User: Let's work through a small designed binder. The target is the C-terminal domain of a bacterial FliN-like protein; FliN belongs to the switch that sets which way the flagellar motor turns.
Target: MDPLVILKRSRPGDRLEVINSNGDKDDIVVAELDLEKQQIIPEQGNAIAFGDVGEVVNHSEKQRRAG
Starting binder: DDDDEDIDEEIEALIDLIEDLAKVIAKKVAKEVKKAKKKGQKVSKQAIEKIISGYTTFFINQFEKFGKRVGNPEIAEALKSLLENNIDEAIKKL

Backbone model:
């Protein structure tokens, strides 16, 4: 699934696994998607620029669909 | 284990994102125009295009990657054109 589609479907409280372009993984809980700044705003930690996202998995959405 | 590879559903999500992006970008352009006018500065068409380009470059590149992944570069051009048209329409209404 396209990373933008995953981000667009994300909701506050969703658990995302974000893999940056260097292959580093970051597990976050979404607080907000800031389209103006083009950032994923986590509940804790630093914002993640959309441009730094290589891959993204939404674990909360997968659970909702697997139900 | 991945999602259904329903390209039509992905395209619909991208269209919805484009509609949201166009509104955000138009408001940002309006803010920059207002700020420049308060400083007595002229706002050129080129300045507006630069603001738009700064916001759209990432998404246009992602649309190109999407087109390559699904084997249809025409979809990428359609999404790019849709974004550009939606921005233009949103700016005209300000």
């Amino acid at each position: 699934m396209d990373p933008l589609v995953i981000l667009k479907r994300s909701r506050p409280g969703d658990r995302l696994e974000v893999i940056n372009s260097n292959g580093d993984k970051d597990d976050i809980v979404v607080a907000e998607l800031d389209l103006e700044k083009q950032q994923i705003i986590p509940e804790q930690g630093n914002a993640i620029a959309f441009g730094d996202v290589g891959e993204v998995v939404n674990h909360s959405e997968k659970q909702r669909r697997a139900g | 284990d991945d999602d259904d590879e329903d390209i039509d559903e992905e395209i619909e999500a991208l269209i919805d994102l484009i509609e949201d992006l166009a509104k955000v970008i138009a408001k940002k352009v309006a803010k920059e125009v207002k700020k420049a006018k308060k400083k007595g500065q002229k706002v050129s068409k080129q300045a507006i295009e630069k603001i738009i380009s700064g916001y759209t470059t990432f998404f246009i590149n992602q649309f190109e990657k999407f087109g390559k992944r699904v084997g249809n570069p025409e979809i990428a051009e359609a999404l790019k054109s849709l974004l550009e048209n939606n921005i233009d329409e949103a700016i005209k209404k300000l």
What does the site look like?

Reply: It is a greasy patch with charges around it. Target Leu4, Val5, Leu35 and Phe50 supply the nonpolar surface, while Asp2, Lys8, Arg9, Glu36 and Arg65 supply the charge. Two binder helices cover it. The first brings Leu14, Leu17 and Val24, plus Asp20 paired with target Lys8 and Lys28 paired with target Glu36. The second brings Phe58, Phe59, Gln62 and Phe66. Everything here, structures and binding outcomes alike, is computed from predicted models; nothing has been measured.

User: Then the starting binder is our first template. Take a mutant with leucine in place of Glu9, asparagine in place of Leu17, and leucine in place of both Lys31 and Arg69. Leu17 sits against target Leu4, Lys8 and Leu35; the other three only graze Arg9, Glu36, and Met1 with Asp2, respectively.

Reply: It is expected to be a much weaker binder, so the template stays. The model settles on no dependable placement, which leaves no new contacts to read. Polar asparagine probably suits the greasy spot under Leu17 poorly, but three charged residues vanish too, and the blame can't be divided.

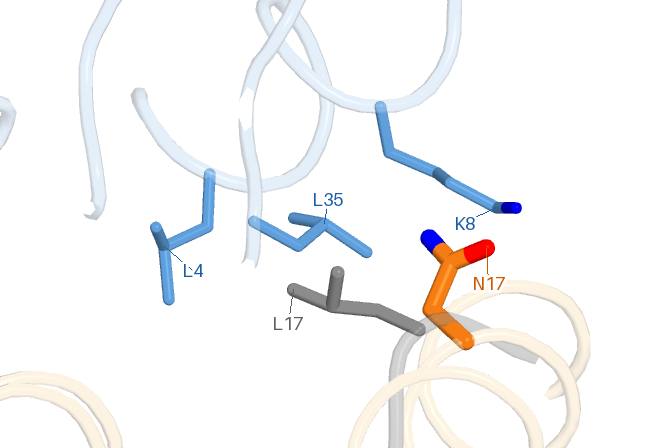
Asparagine (orange) in place of binder Leu17 (gray), laid onto the template's pose, with target Leu4, Lys8 and Leu35 in blue. Each close-up shows one of several predicted models, with close polar atoms joined by dashes; a bond that most other predictions lack is treated as absent in the text.

User: Next, tyrosine in place of Asp3, which lightly touches target Met1 and Arg65, and tyrosine in place of Leu14, which rests on Leu4 and Val5.

Reply: This mutant is expected to bind about as well as the template, which is kept. Tyr14 still covers target Leu4 and Val5, and adds contact and a hydrogen bond with Asp2. Tyr3 holds no lasting contact. A plausible reading is that tyrosine's ring replaces leucine's greasy cover, while its hydroxyl tolerates the charged neighbor.

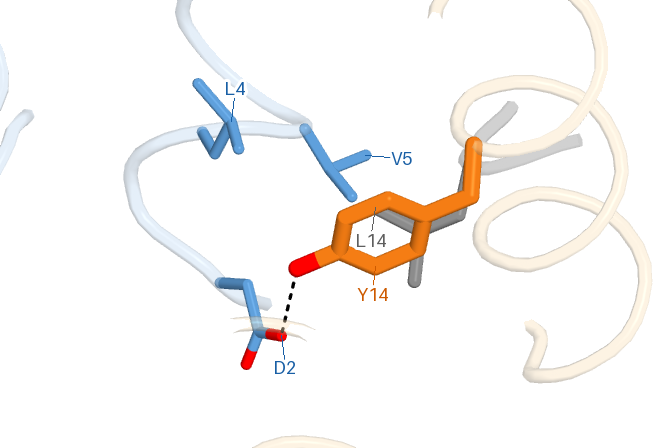
Tyrosine in place of binder Leu14, with target Asp2, Leu4 and Val5.

User: What about aspartate in place of Glu10 and arginine in place of Tyr55? Glu10 touches target Met1 and Val5 and its side chain hydrogen-bonds to the backbone of Asp2. Tyr55 hydrogen-bonds to Gln38 through its own backbone.

Reply: No real change in binding is predicted, and the template carries on. Asp10 keeps to Val5 and forms a salt bridge with target Arg9. Arg55 retains the backbone bond to Gln38 and adds a side-chain bond to the backbone of Glu36. Against that, Lys28 loses its pairing with Glu36, so gains and losses may roughly cancel.

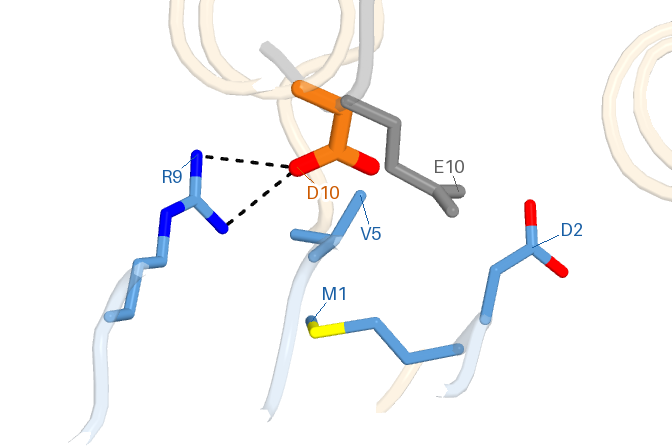
Aspartate in place of binder Glu10, with target Met1, Asp2, Val5 and Arg9.

User: Now asparagine in place of Glu9, tyrosine in place of Asp16, isoleucine in place of Asp20 and tyrosine in place of Lys28. Glu9 and Asp16 sit at the fringe, near target Arg9 and Lys8. Asp20 makes a salt bridge with Lys8, and Lys28 one with Glu36.

Reply: A much weaker binder is expected, and the template is unchanged. Again no reliable pose emerges. All four replacements remove a charge, two of them from salt bridges, which may be the common thread; no single one can be singled out.

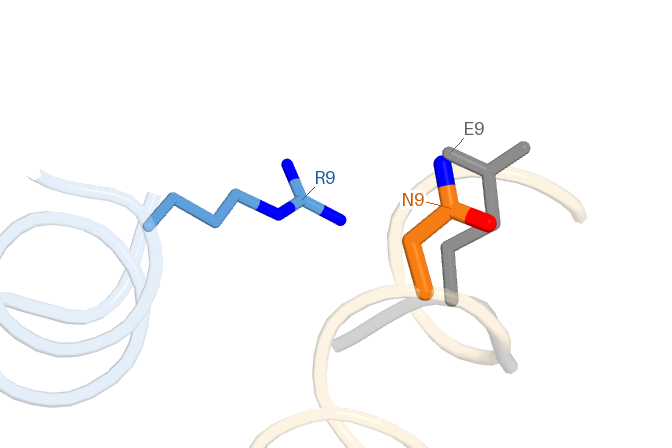
Asparagine in place of binder Glu9, laid onto the template's pose, with target Arg9.

User: Try isoleucine in place of Val24, tyrosine in place of Lys31, phenylalanine in place of Tyr55 and glutamine in place of Arg69. Val24 lies on target Leu35 and Glu36, Lys31 and Arg69 are peripheral, and Tyr55 has its backbone bond to Gln38.

Reply: The prediction puts this mutant level with the template, which remains in place. Ile24 makes the same contacts as valine did. Phe55 keeps the backbone bond and now also lies against Leu35 and Glu36, while Tyr31 finds no steady partner and Gln69 only skims Asp2. Isoleucine for valine is a mild swap, in keeping with so little change.

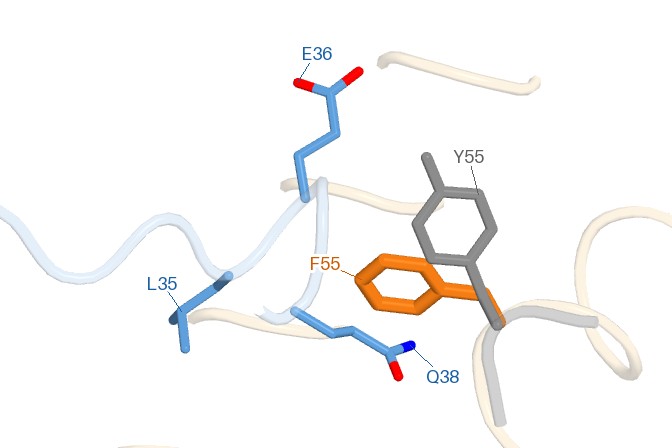
Phenylalanine in place of binder Tyr55, with target Leu35, Glu36 and Gln38.

User: Here is a mutant with valine in place of Leu14, glutamate in place of Leu17, arginine in place of Phe58 and histidine in place of Phe66. Leu14 and Leu17 cover the Leu4 region, Phe58 sits on target Leu4, Phe50 and Gly51, and Phe66 on Asp2.

Reply: Binding is expected to be much weaker, so the template holds. The pose is too uncertain to describe. Two of these replacements put charge where the binder had greasy side chains facing a greasy patch, a likely problem, though the four can't be separated.

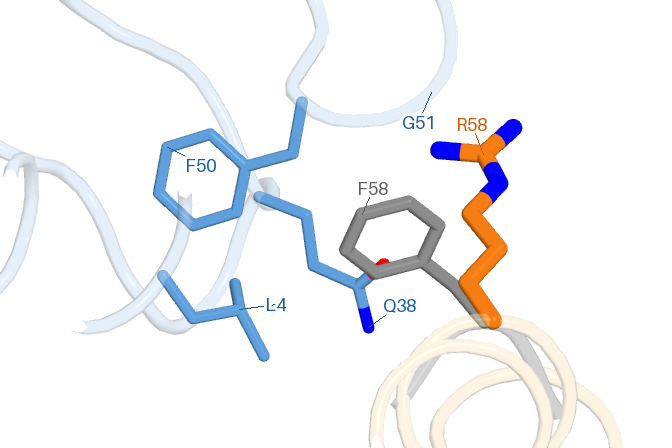
Arginine in place of binder Phe58, laid onto the template's pose, with target Leu4, Gln38, Phe50 and Gly51.

User: And asparagine in place of Asp2, glutamine in place of Glu10, arginine in place of Leu14 and tyrosine in place of Phe59? The binder's Asp2 has no steady contact. Glu10 and Leu14 are as before, and Phe59 touches target Leu4, Gln38 and Phe50.

Reply: This one too is expected to be a much weaker binder, and the template survives. With no trustworthy placement, the contacts say nothing about Tyr59 by itself. Arg14 is the likeliest misfit, since it sets a charge against target Leu4 and Val5, but that is only an inference.

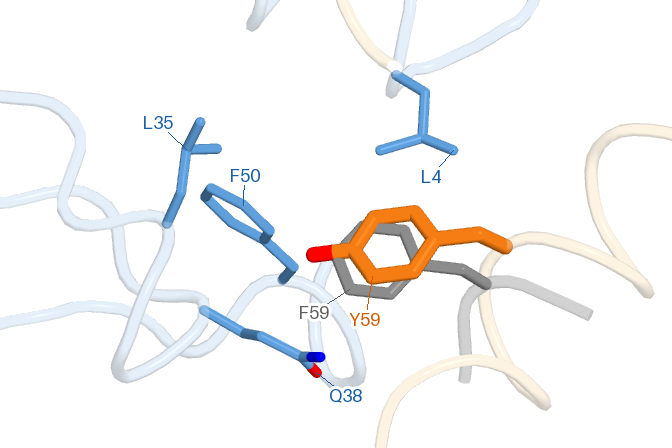
Tyrosine in place of binder Phe59, with target Leu4, Leu35, Gln38 and Phe50.

User: A smaller set: methionine in place of Asp16, which skirts target Lys8, and methionine in place of Phe59.

Reply: The mutant is predicted to be a much weaker binder, leaving the template as it was. Here the pose is readable. Met16 now leans on Lys8, but Met59 keeps only Leu4, losing Gln38 and Phe50, and Phe66 lets go of Asp2. Losing the aromatic ring at position 59 probably matters, although the lost negative charge at position 16 may contribute.

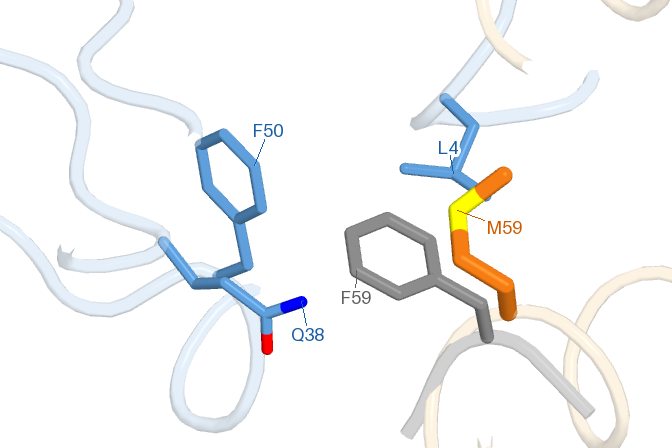
Methionine in place of binder Phe59, with target Leu4, Gln38 and Phe50.

User: Consider valine in place of Glu10, glutamate in place of Asp16, asparagine in place of Val24 and serine in place of Phe66. The old residues touch, in order, Met1, Val5 and Asp2; Lys8, lightly; Leu35 and Glu36; and Asp2.

Reply: Much weaker binding is expected, and the template is retained. No dependable pose forms. Valine can't make the hydrogen bond Glu10 made, and asparagine and serine are more polar than the residues they replace. Any of these could hurt; the data don't say which does.

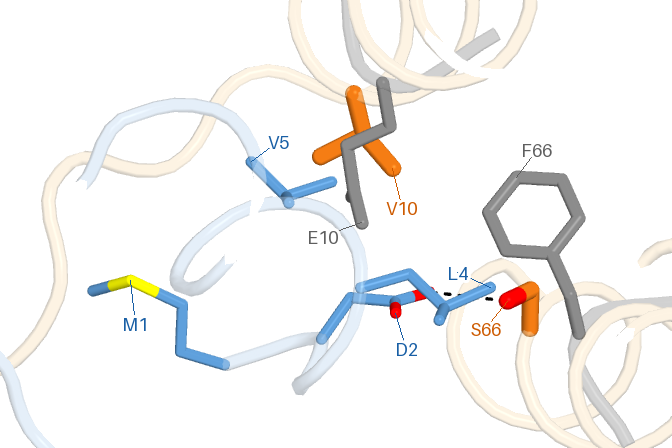
Valine in place of binder Glu10 and serine in place of binder Phe66, with target Met1, Asp2, Leu4 and Val5.

User: How about methionine in place of Leu17 and proline in place of Phe59, with the same old contacts as before?

Reply: It is expected to be a weaker binder, so the template stays put. Met17 keeps all of leucine's partners: Leu4, Lys8 and Leu35. Pro59 merely brushes Leu4, though Tyr55 picks up Gln38. The lost contacts point to position 59, where proline is smaller than phenylalanine and lacks its aromatic ring.

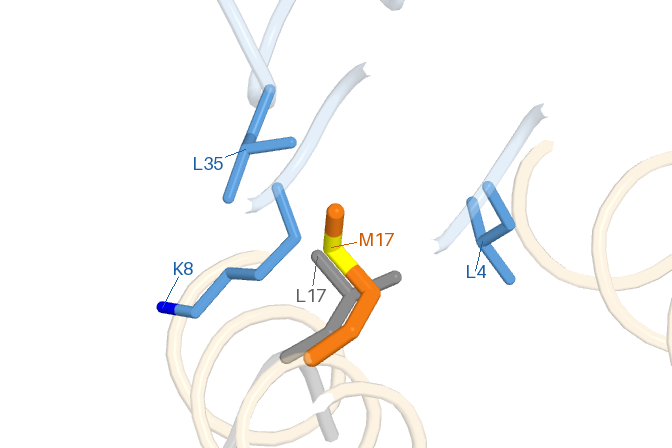
Methionine in place of binder Leu17, with target Leu4, Lys8 and Leu35.

User: Now arginine in place of Glu10, isoleucine in place of Leu17, asparagine in place of Phe58 and leucine in place of Phe63, which had slight contact with target Leu4.

Reply: A weaker binder again, by prediction, and the template is kept. Arg10 forms a salt bridge with target Asp2, as opposite charges should, but leaves Val5. Ile17 drops Leu35, Asn58 has only thin contact with Phe50 and Gly51, and Lys28 loses Glu36. Small, polar asparagine is probably a poor stand-in for phenylalanine, though it isn't tested alone.

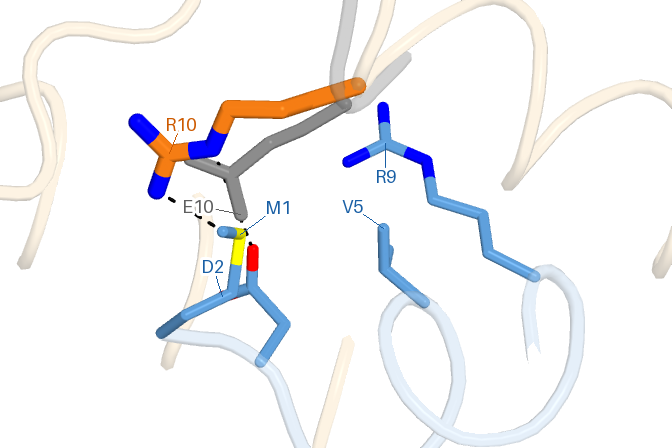
Arginine in place of binder Glu10, with target Met1, Asp2, Val5 and Arg9.

User: Next, valine in place of Ala13, glutamate in place of Asp16, arginine in place of Lys31 and lysine in place of Gly40. Ala13 touches target Val5, Asp16 and Lys31 are marginal, and Gly40 touches nothing steadily.

Reply: This mutant is expected to be a stronger binder, and it becomes the new template with all four replacements. Val13 reaches Val5, Lys8 and Arg9, and Arg31 pairs with target Glu36. Glu16 and Lys40 add no firm contact. The larger greasy side chain at 13 and the new salt bridge are the likely contributors, in unknown shares.

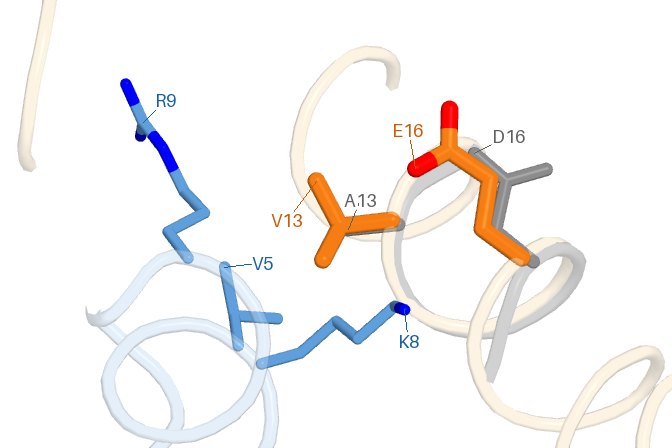
Valine in place of binder Ala13 and glutamate in place of binder Asp16, with target Val5, Lys8 and Arg9.

User: From that new template, put alanine in place of Val13 and isoleucine in place of Leu14, which rests on Leu4 and Val5.

Reply: Binding is expected to be weaker, so Val13 and Leu14 stay. Ala13 shrinks back to Val5 alone, while Ile14 touches what leucine did. Glu10 also loses Met1 and its bond to Asp2. This fits a useful role for valine's extra bulk, without proving it, as position 14 changed too.

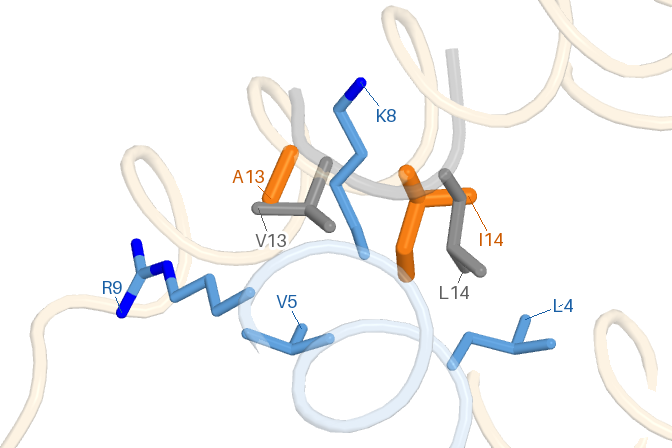
Alanine in place of binder Val13 and isoleucine in place of binder Leu14, with target Leu4, Val5, Lys8 and Arg9.

User: What of isoleucine in place of Leu14, phenylalanine in place of Leu21, valine in place of Phe58 and glutamate in place of Arg69? In this template Phe58 covers target Phe50 and Gly51, Leu21 glances off Leu35, and Arg69 is near Met1 and Asp2.

Reply: A much weaker binder is expected, and the template is not replaced. No pose can be relied on. Valine gives up the aromatic ring at 58, and Glu69 places negative charge near target Asp2; either might harm binding, and neither is isolated.

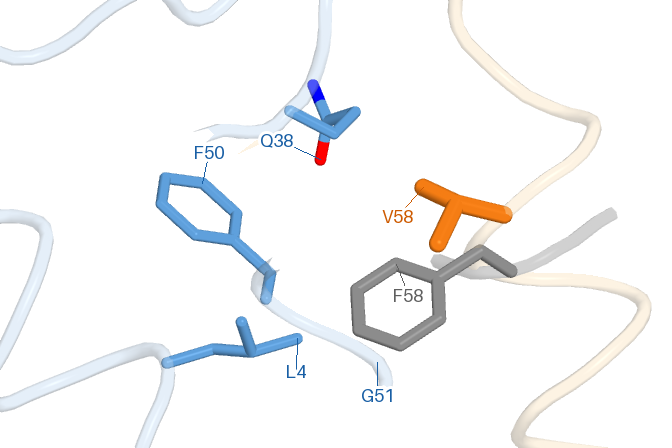
Valine in place of binder Phe58, with target Leu4, Gln38, Phe50 and Gly51.

User: Then histidine in place of Tyr55 and tyrosine in place of Phe59. Tyr55 lies on target Glu36 and has its backbone bond to Gln38; Phe59 still covers Leu4, Gln38 and Phe50.

Reply: The mutant is expected to be a stronger binder and takes over as the template. Tyr59 keeps every contact of phenylalanine and adds a side-chain hydrogen bond to the backbone of Leu35. His55 stays on Glu36 but loses the bond to Gln38. Tyrosine's ring plus a polar group is the likelier source of the gain, though the two came together.

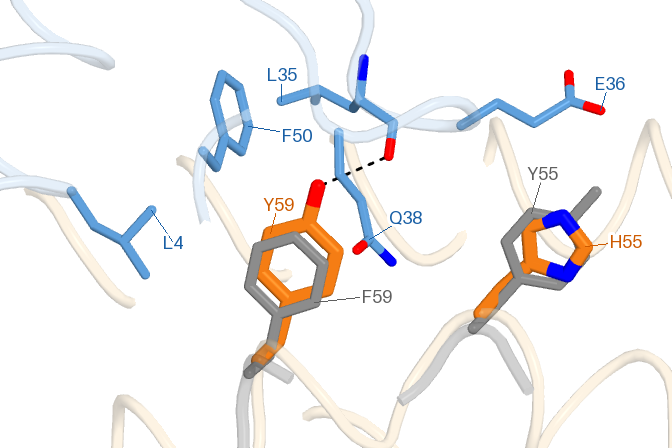
Tyrosine in place of binder Phe59 and histidine in place of binder Tyr55, with target Leu4, Leu35, Glu36, Gln38 and Phe50.

User: On this template, try isoleucine in place of Asp2, asparagine in place of Asp3, alanine in place of Val13 and methionine in place of Phe58. The binder's Asp2 is free, Asp3 barely meets Arg65, Val13 touches Val5, Lys8 and Arg9, and Phe58 touches Gln38, Phe50 and Gly51.

Reply: It is expected to be a much weaker binder, and the template stands. Ala13 keeps only Val5, and Met58 loses Gln38. Glu9 also loses its salt bridge with target Arg9, and His55 leaves Glu36. Less bulk at 13 and no ring at 58 may both count, along with two lost negative charges near the binder's start.

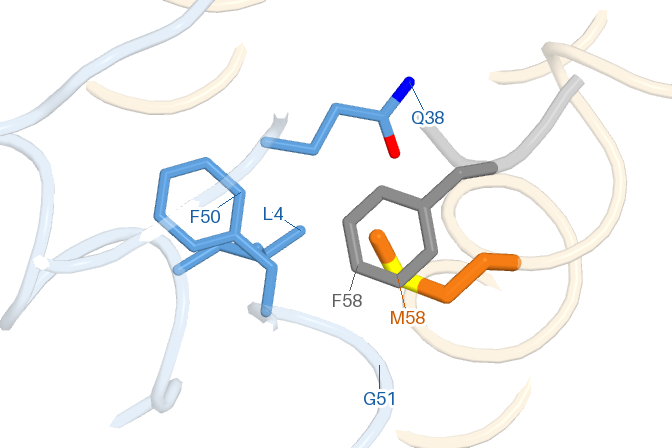
Methionine in place of binder Phe58, with target Leu4, Gln38, Phe50 and Gly51.

User: So which design comes out best, and what does this target want?

Reply: The best is the template carrying Val13, Glu16, Arg31, Lys40, His55 and Tyr59, expected to be a much stronger binder than the start.
Final binder: DDDDEDIDEEIEVLIELIEDLAKVIAKKVAREVKKAKKKKQKVSKQAIEKIISGHTTFYINQFEKFGKRVGNPEIAEALKSLLENNIDEAIKKL

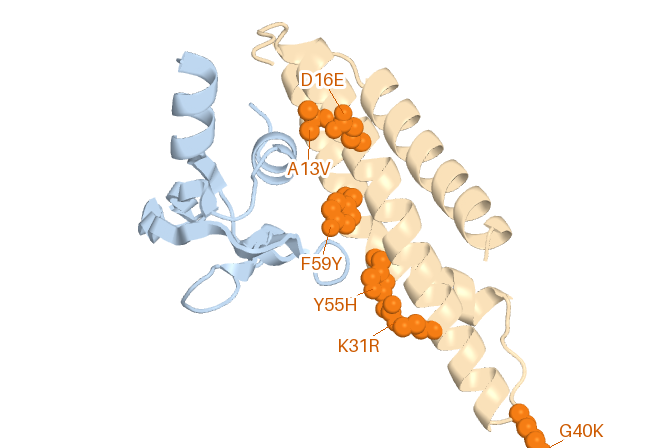
The whole final complex, target pale blue and binder pale orange, with side chains that differ from the start as orange spheres.

User: And the lessons?

Reply: The predictions favor a greasy core with matched charges around it. On the first helix, position 17 favors leucine: asparagine, glutamate, methionine and isoleucine all appear only in weaker mutants, always with other changes. Position 14 seems to accept tyrosine, but arginine looks risky. Valine at 13 looks better than alanine, since both mutants that restore alanine are expected to be weaker.

On the second helix, keep an aromatic ring at 58 and 59. Every replacement of Phe58 falls in a weaker mutant, and methionine or proline at 59 loses contacts. Tyrosine at 59 appears in both a much weaker mutant and a stronger one, so its company matters. Position 55 is more forgiving.

Around the rim, negative side chains at 9 and 20 suit target Arg9 and Lys8, and positive ones at 28 and 31 suit Glu36. At 10, glutamate or aspartate is the safer choice. Above all, avoid charge or small polar groups facing the greasy patch, and avoid stripping several rim charges at once. These remain modelled tendencies, mostly drawn from edits made together.